Client: The target is the ATP-binding protein of a bacterial spermidine/putrescine ABC transporter: MNPYIVPGVMIEDFKVEFAGKIFECVDQGMKPNEKIDIVIRPEDLEMTTIDKGKLVVKVDTQLFRGVHYELSTYDKDGNEWLVHSLKKAEVGTEIGLDFDPESIHVMRLNETEEEFDKRLESYGDDEDAN

The starting antibody Fv, numbered sequentially along each chain, is: VH: QVQLQESGPGLVKPSETLSLTCTVSGGSVSGYTWSWIRQPPGKGLEWIGYILDEGSSNYNPSLRSRVTISVDTSKNQFSLKLSSVTAADTAVYYCARLDYNEDSGSFGLSIWGQGTMVTVSS VL: DIQMTQSPSSLSASVGDRVTITCQASQDFDDELNWYQQKPGKAPKLLIYDTDKLHTGVPSRFSGSGSGTDFTFTISSLQPEDIATYYCQQLGSNTVTFGLGTKVDIK

This is the structural model for those sequences.
Amino acid sequence: MNPYIVPGVMIEDFKVEFAGKIFECVDQGMKPNEKIDIVIRPEDLEMTTIDKGKLVVKVDTQLFRGVHYELSTYDKDGNEWLVHSLKKAEVGTEIGLDFDPESIHVMRLNETEEEFDKRLESYGDDEDAN
Amino acid sequence: QVQLQESGPGLVKPSETLSLTCTVSGGSVSGYTWSWIRQPPGKGLEWIGYILDEGSSNYNPSLRSRVTISVDTSKNQFSLKLSSVTAADTAVYYCARLDYNEDSGSFGLSIWGQGTMVTVSS
Amino acid sequence: DIQMTQSPSSLSASVGDRVTITCQASQDFDDELNWYQQKPGKAPKLLIYDTDKLHTGVPSRFSGSGSGTDFTFTISSLQPEDIATYYCQQLGSNTVTFGLGTKVDIK
Repeated sequence: MNPYIVPGVMIEDFKVEFAGKIFECVDQGMKPNEKIDIVIRPEDLEMTTIDKGKLVVKVDTQLFRGVHYELSTYDKDGNEWLVHSLKKAEVGTEIGLDFDPESIHVMRLNETEEEFDKRLESYGDDEDAN
Repeated sequence: QVQLQESGPGLVKPSETLSLTCTVSGGSVSGYTWSWIRQPPGKGLEWIGYILDEGSSNYNPSLRSRVTISVDTSKNQFSLKLSSVTAADTAVYYCARLDYNEDSGSFGLSIWGQGTMVTVSS
Repeated sequence: DIQMTQSPSSLSASVGDRVTITCQASQDFDDELNWYQQKPGKAPKLLIYDTDKLHTGVPSRFSGSGSGTDFTFTISSLQPEDIATYYCQQLGSNTVTFGLGTKVDIK
């Protein structure tokens, strides 16, 4: 899906901090200031002007992939943002990136292990019925 | 010649899911971007969304919570599902291909189906 | 979001007249604009992409121009078969937005 994970902090329900800014999101139920990771799909990042973007990034590469341009971009903190765009962006320029709260996928750092253990318990049984 | 044909129920009850299929003939569904567009009676065109060849999709923000576009390569088709419909969703629904033009580096909706009327009514 | 203002909403002209339709974007980020023709009862047809490039098979009496937020579509000599509604369409990086349309009739 998106190979680039950006570290963040869940400030409180519906508010996440990453890339030096606080954004509205749709996630809840985490501890205040819980460290998390976020992913935004390349197709959900909208290229716009610097003044309208929620993030400002510099275009590092632009490659045409047959049905879209693939842009590799970097924010001021060095996070890489992969953007799928129907429009060109000149390498070396700055652009704004916009996105909706629903596009921010918040991933808890430790939940995977607990979920895995709970799922193994739900299969129930180490006994051989055979 | 690539041709597109919409199919599905012409009448859908309120609160149910509108489901349409676009059948691609004379070409492959793979390697292209496919779009749905609708037009309420007597009104203008409204873009619904598109799906890229690799399966990712983008939707009109005003419809995004209710829309799913998918591709079935084995049937050479792509589809639209629009949930929780109301009378406002009554429209002609078009499928179309979004094509790249190398001369400009830009895209356009160059191939369209004939459209299918969907009425949302009790 | 980018809003498209298309004018006029309708017009009537005589065969042979020059017809001009304008489309204005709400912001000057993207100057790539397409134009479509929709004849009554038919699916839309791409005429012009990227502001001024004619799609294959489109008659030369159709043309487009513009930059920034202001775009113009012109029919140099209106023909009876040009009765249609014309739509502009802006291409965003991951969105498609249509104007409201201009209905063109013959007097």

Where does it sit?

Consultant: On a target surface combining hydrophobic Met47, Phe64, Val67 and Leu86 with His68, Tyr69, acidic Glu43 and Asp100, and basic Lys87. All structures and binding effects here are computed estimates awaiting experimental confirmation.

Client: What happens with heavy-chain S57A and light-chain L91I? Ser57 grazes target Glu43, and Leu91 rests against target Leu86.

Consultant: Predicted binding is essentially unchanged, so the start remains the working design. Ala57 makes no steady contact, while Ile91 still meets Leu86, plausibly because one branched hydrocarbon substitutes for another.

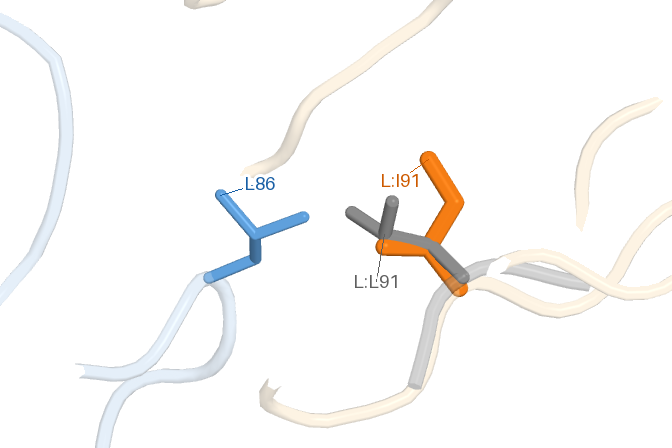
Light-chain L91I beside target Leu86, with the old side chain gray, the new one orange and target residues blue. In every panel, a dashed line is a polar contact in that particular model; the text counts only contacts that most of the models share.

Client: And heavy-chain Y100I with light-chain F29S? Tyr100, in CDR-H3, lies against target Phe64 and hydrogen-bonds to Tyr69; Phe29 covers target Met47, Thr48 and Thr49.

Consultant: This variant ranks worse. Ile100 touches Phe64 and Leu86 but cannot supply that hydrogen bond, and Ser29 loses its grip. Heavy-chain Phe107 also leaves target Phe64 and Val67. Removing either ring could be responsible.

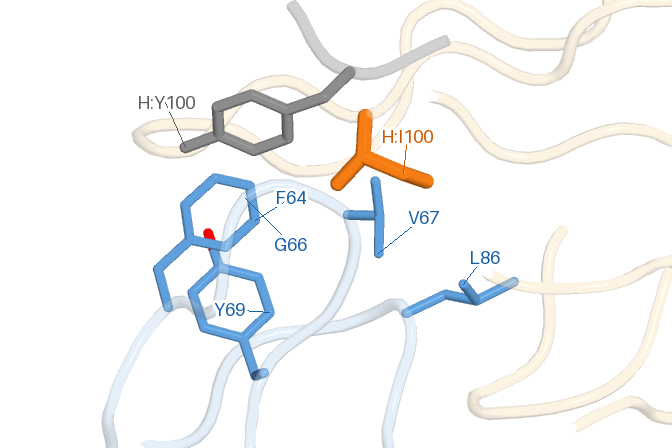
Heavy-chain Y100I with target Phe64, Val67, Tyr69 and Leu86.

Client: What about heavy-chain S56A and F107W? Ser56 touches target Glu43, and Phe107 nestles among target Phe64, Val67 and Leu86.

Consultant: Computed binding goes down. Trp107 keeps those partners and adds a hydrogen bond to the Leu86 backbone, but Ala56 leaves Glu43 and heavy-chain Leu98 leaves Leu86. The larger ring may displace its neighbours.

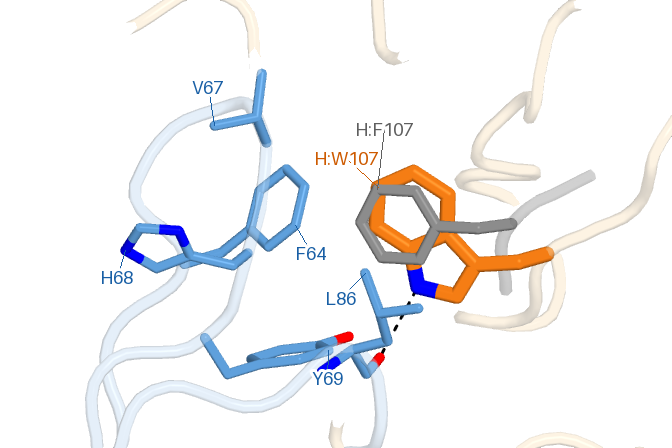
Heavy-chain F107W among target Phe64, Val67 and Leu86.

Client: Take heavy-chain L98S and G105S with light-chain F29L. Leu98 contacts target Leu86, the Gly105 backbone hydrogen-bonds to target Tyr69, and Phe29 covers the Met47 stretch.

Consultant: The variant ranks far worse, with no reliable placement on the target. Lost hydrophobic bulk or a less flexible loop might contribute, but no contacts are available to tell.

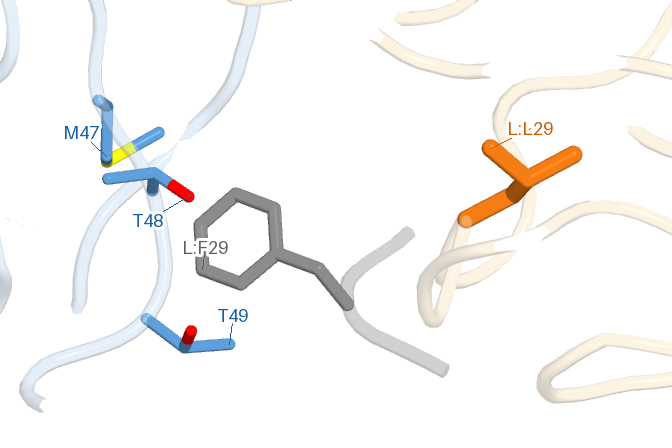
Light-chain F29L, overlaid on the working design's pose, near target Met47, Thr48 and Thr49.

Client: How do heavy-chain E54D and N58G fare? Glu54 brushes target His68 and His84, while Asn58 hydrogen-bonds to the backbone of target Glu43.

Consultant: Predicted binding is reduced. Neither new residue holds the target, although heavy-chain Thr33 gains a hydrogen bond to the Val67 backbone. Losing the Asn58 amide seems the likelier cost, since Glu54 offers little contact.

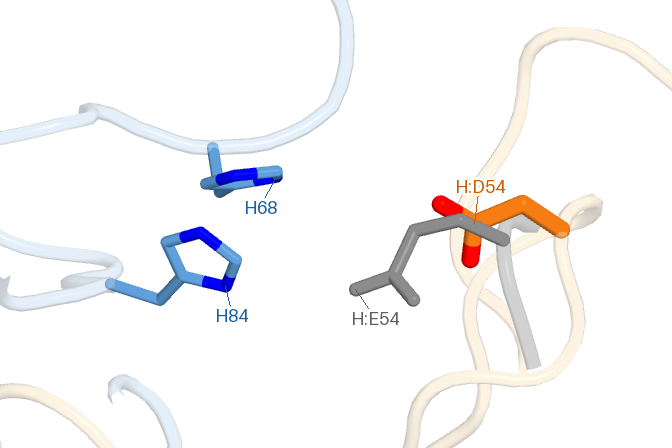
Heavy-chain E54D near target His68 and His84.

Client: Consider heavy-chain Y100K with light-chain G92L. Tyr100 engages target Phe64 and Tyr69; Gly92 only skims target Leu86 and Lys87.

Consultant: The modelled interface deteriorates sharply. Lys100 lies against both aromatics without the hydrogen bond, Leu92 adds little, and heavy-chain Phe107 loses target Val67. A charge may suit this aromatic patch poorly, or leucine may strain CDR-L3.

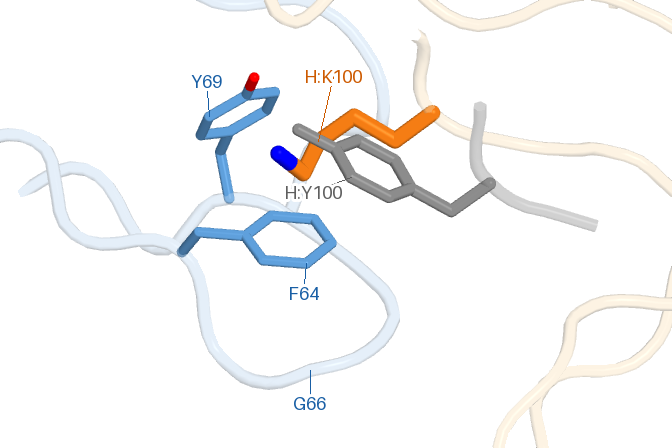
Heavy-chain Y100K beside target Phe64 and Tyr69.

Client: Suppose heavy-chain T33I and Y100G join light-chain N94K. Thr33 grazes target Val67, Tyr100 meets Phe64 and Tyr69, and Asn94 touches target Glu46 and hydrogen-bonds to the Glu43 backbone.

Consultant: Computed binding goes down. Ile33 settles against Val67, and Lys94 bonds to the backbones of target Leu45 and His84. However, Gly100 scarcely reaches Phe64, heavy-chain Asn58 loses its Glu43 bond, and heavy-chain Arg64 loses its salt bridge to target Asp100. Those losses apparently outweigh the gains.

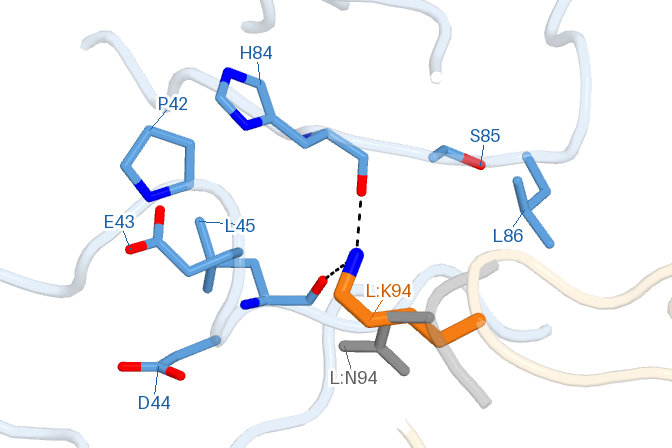
Light-chain N94K near target Glu43, Leu45 and His84.

Client: What of heavy-chain L52E and S56I with light-chain Q27W? Leu52 contacts target Val67 and His68, Ser56 touches target Glu43, and Gln27 meets target Lys52.

Consultant: Predicted binding is improved, and this becomes the working design. Glu52 keeps Val67 and hydrogen-bonds to His68, Ile56 lies against Glu43, and Trp27 merely brushes target Thr48. A carboxylate partner for histidine is a plausible explanation, though no replacement is isolated.

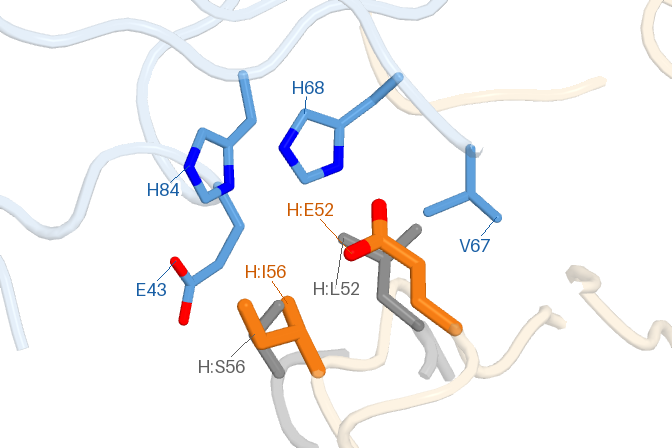
Heavy-chain L52E and S56I with target Glu43, Val67 and His68.

Client: How about heavy-chain E52V and F107Y with light-chain E32D? Glu52 bonds to target His68, Phe107 occupies the Phe64 patch, and Glu32 forms a salt bridge with target Lys87.

Consultant: That ranks far worse. Val52 retains only Val67. Tyr107 bonds to the backbones of Val67 and His68 but leaves Phe64, and Asp32 hardly reaches Lys87, probably because it is shorter. Any of these losses could matter.

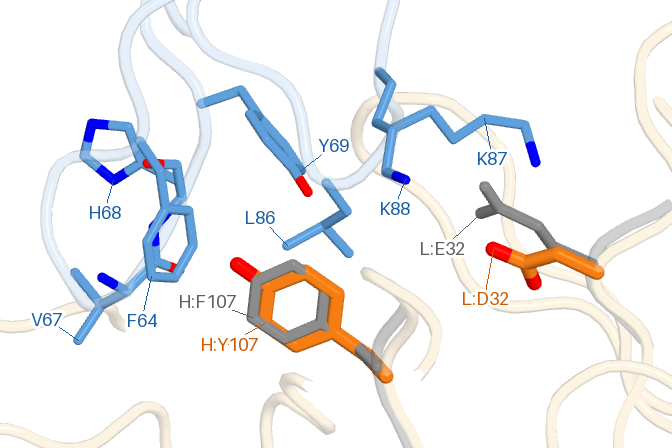
Heavy-chain F107Y and light-chain E32D with target Phe64, Val67, His68 and Lys87.

Client: And heavy-chain E52V with G105K and F107I? The old residues engage target His68, Tyr69 and the Phe64 patch, respectively.

Consultant: Computed binding drops steeply. Val52 touches His68 without hydrogen bonding, Lys105 loses the Tyr69 bond, and Ile107 misses Phe64. The salt bridge from light-chain Glu32 also disappears. Lys105 grazes target Lys88, so repulsion may compound the losses.

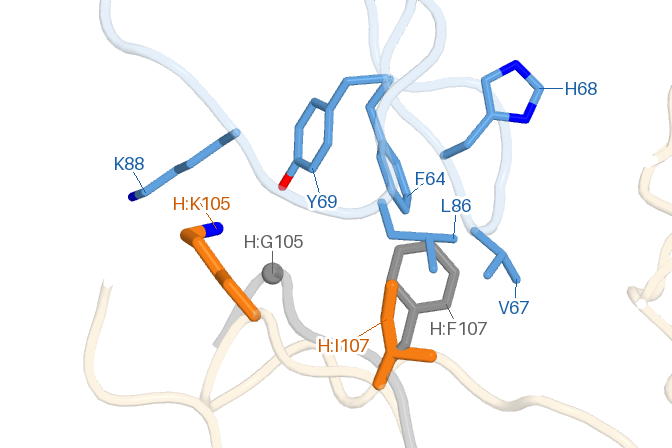
Heavy-chain F107I and G105K with target Phe64, Tyr69, Leu86 and Lys88.

Client: What follows from light-chain F29S and S93Y? Phe29 now touches target Lys87 besides the Met47 stretch. Ser93 sits against target Met47 and Ser85, hydrogen-bonding to the backbones of Met47 and Leu86.

Consultant: Predicted binding is greatly reduced. Ser29 makes no steady contact. Tyr93 reaches target Lys87 and Ile95 and keeps the Leu86 bond, but loses the Met47 bond. Light-chain Asp30 and Glu32 lose their bridges to Lys87, suggesting that the loops are pushed out of place.

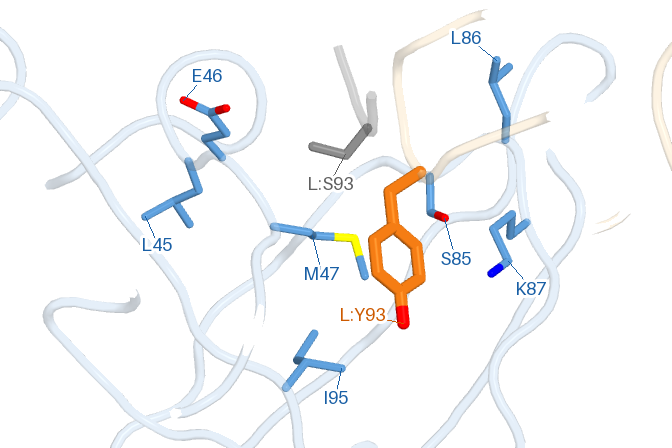
Light-chain S93Y among target Met47, Ser85, Leu86, Lys87 and Ile95.

Client: Take light-chain L91F, S93R and N94Y. Leu91 now bonds through its backbone to target Lys87; Ser93 bonds to the target backbone at Met47 and Leu86, and Asn94 at Glu43.

Consultant: The variant ranks far worse, and its position on the target is uncertain. Bulky replacements may overcrowd a loop lying so near the target backbone, but that remains conjecture.

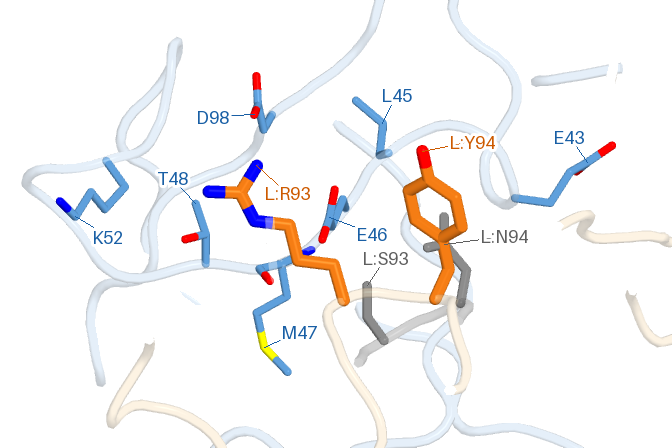
Light-chain S93R and N94Y, overlaid on the working design's pose, near target Glu43, Glu46 and Met47.

Client: And light-chain T95S with V96I? Thr95 skims target Leu86, and Val96 has no steady target contact.

Consultant: Computed binding goes up, so both enter the working design. Ser95 still only skims Leu86, and Ile96 stays clear. The contacts do not explain the gain; better support for CDR-L3 is one possibility.

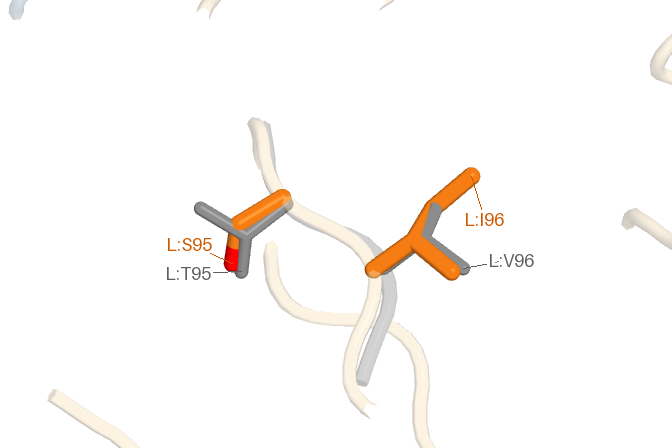
Light-chain T95S and V96I, with no target residue close enough to draw.

Client: What about heavy-chain E54S and G108A with light-chain L33V? None of the old residues steadily touches the target in the working design.

Consultant: The modelled interface improves, and these replacements are carried forward. The new residues also stay off the target, but heavy-chain Phe107 gains contact with target Tyr69. Neighbouring Ala108 might steady CDR-H3, though its contribution cannot be separated.

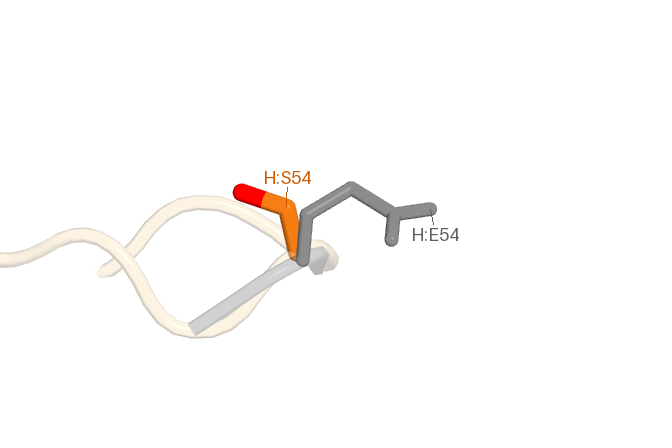
Heavy-chain E54S, with no target residue near enough to show.

Client: How do heavy-chain I56H and F107V fare with light-chain S93F? Ile56 touches target Glu43; Phe107 meets target Phe64, Val67, Tyr69 and Leu86; Ser93 bonds to the Met47 and Leu86 backbones.

Consultant: Predicted binding is severely reduced, and no dependable binding arrangement emerges. Valine may underfill the hydrophobic patch while phenylalanine crowds the serine's place, but neither explanation is established.

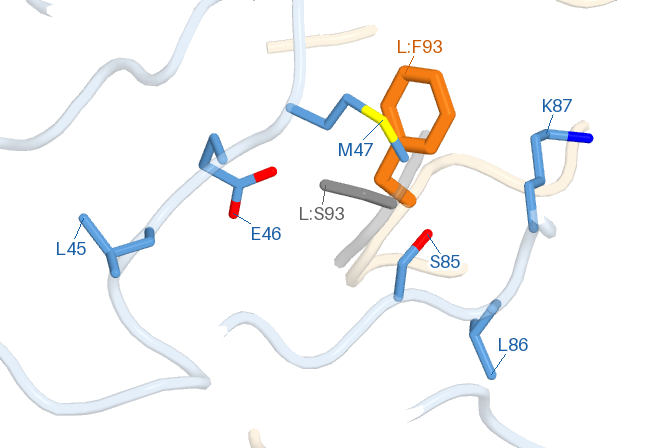
Light-chain S93F near target Met47, Ser85 and Leu86.

Client: Which design ranks best overall?

Consultant: The one carrying heavy-chain L52E, E54S, S56I and G108A with light-chain Q27W, L33V, T95S and V96I. It ranks far better than the start, with a confidently predicted interface: VH: QVQLQESGPGLVKPSETLSLTCTVSGGSVSGYTWSWIRQPPGKGLEWIGYIEDSGISNYNPSLRSRVTISVDTSKNQFSLKLSSVTAADTAVYYCARLDYNEDSGSFALSIWGQGTMVTVSS VL: DIQMTQSPSSLSASVGDRVTITCQASWDFDDEVNWYQQKPGKAPKLLIYDTDKLHTGVPSRFSGSGSGTDFTFTISSLQPEDIATYYCQQLGSNSITFGLGTKVDIK

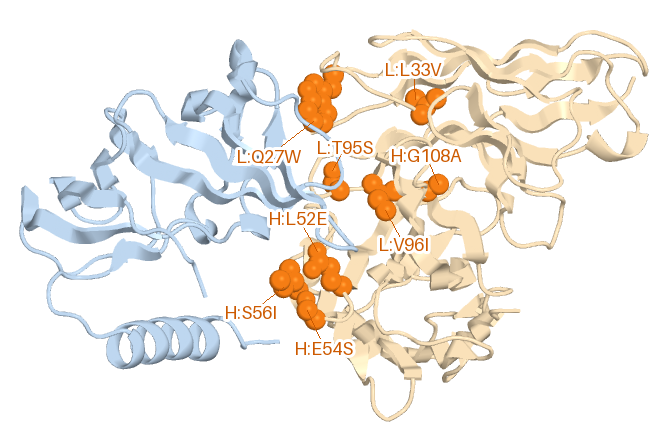
The final complex, target pale blue and binder pale orange, with side chains that differ from the start as orange spheres.

Client: What does this target want from a binder?

Consultant: The predictions favor aromatic heavy-chain Tyr100 and Phe107 against target Phe64 and Tyr69, with flexible Gly105 between them and Tyr50 and Leu98 covering target Leu86. Around that core, they favor heavy-chain Glu52 hydrogen-bonding to target His68, Asn58 bonding to the Glu43 backbone, and Arg64 pairing with target Asp100.

On the light chain, they favor aromatic Phe29 over target Met47, small polar Ser93 and Asn94 along the target backbone, and acidic Asp31 and Glu32 facing target Lys87.

They argue against replacing those aromatic residues, enlarging light-chain Ser93 or giving up established hydrogen bonds, while modest changes behind the contact residues can help. Because every variant combines replacements, these preferences for individual positions remain inferences.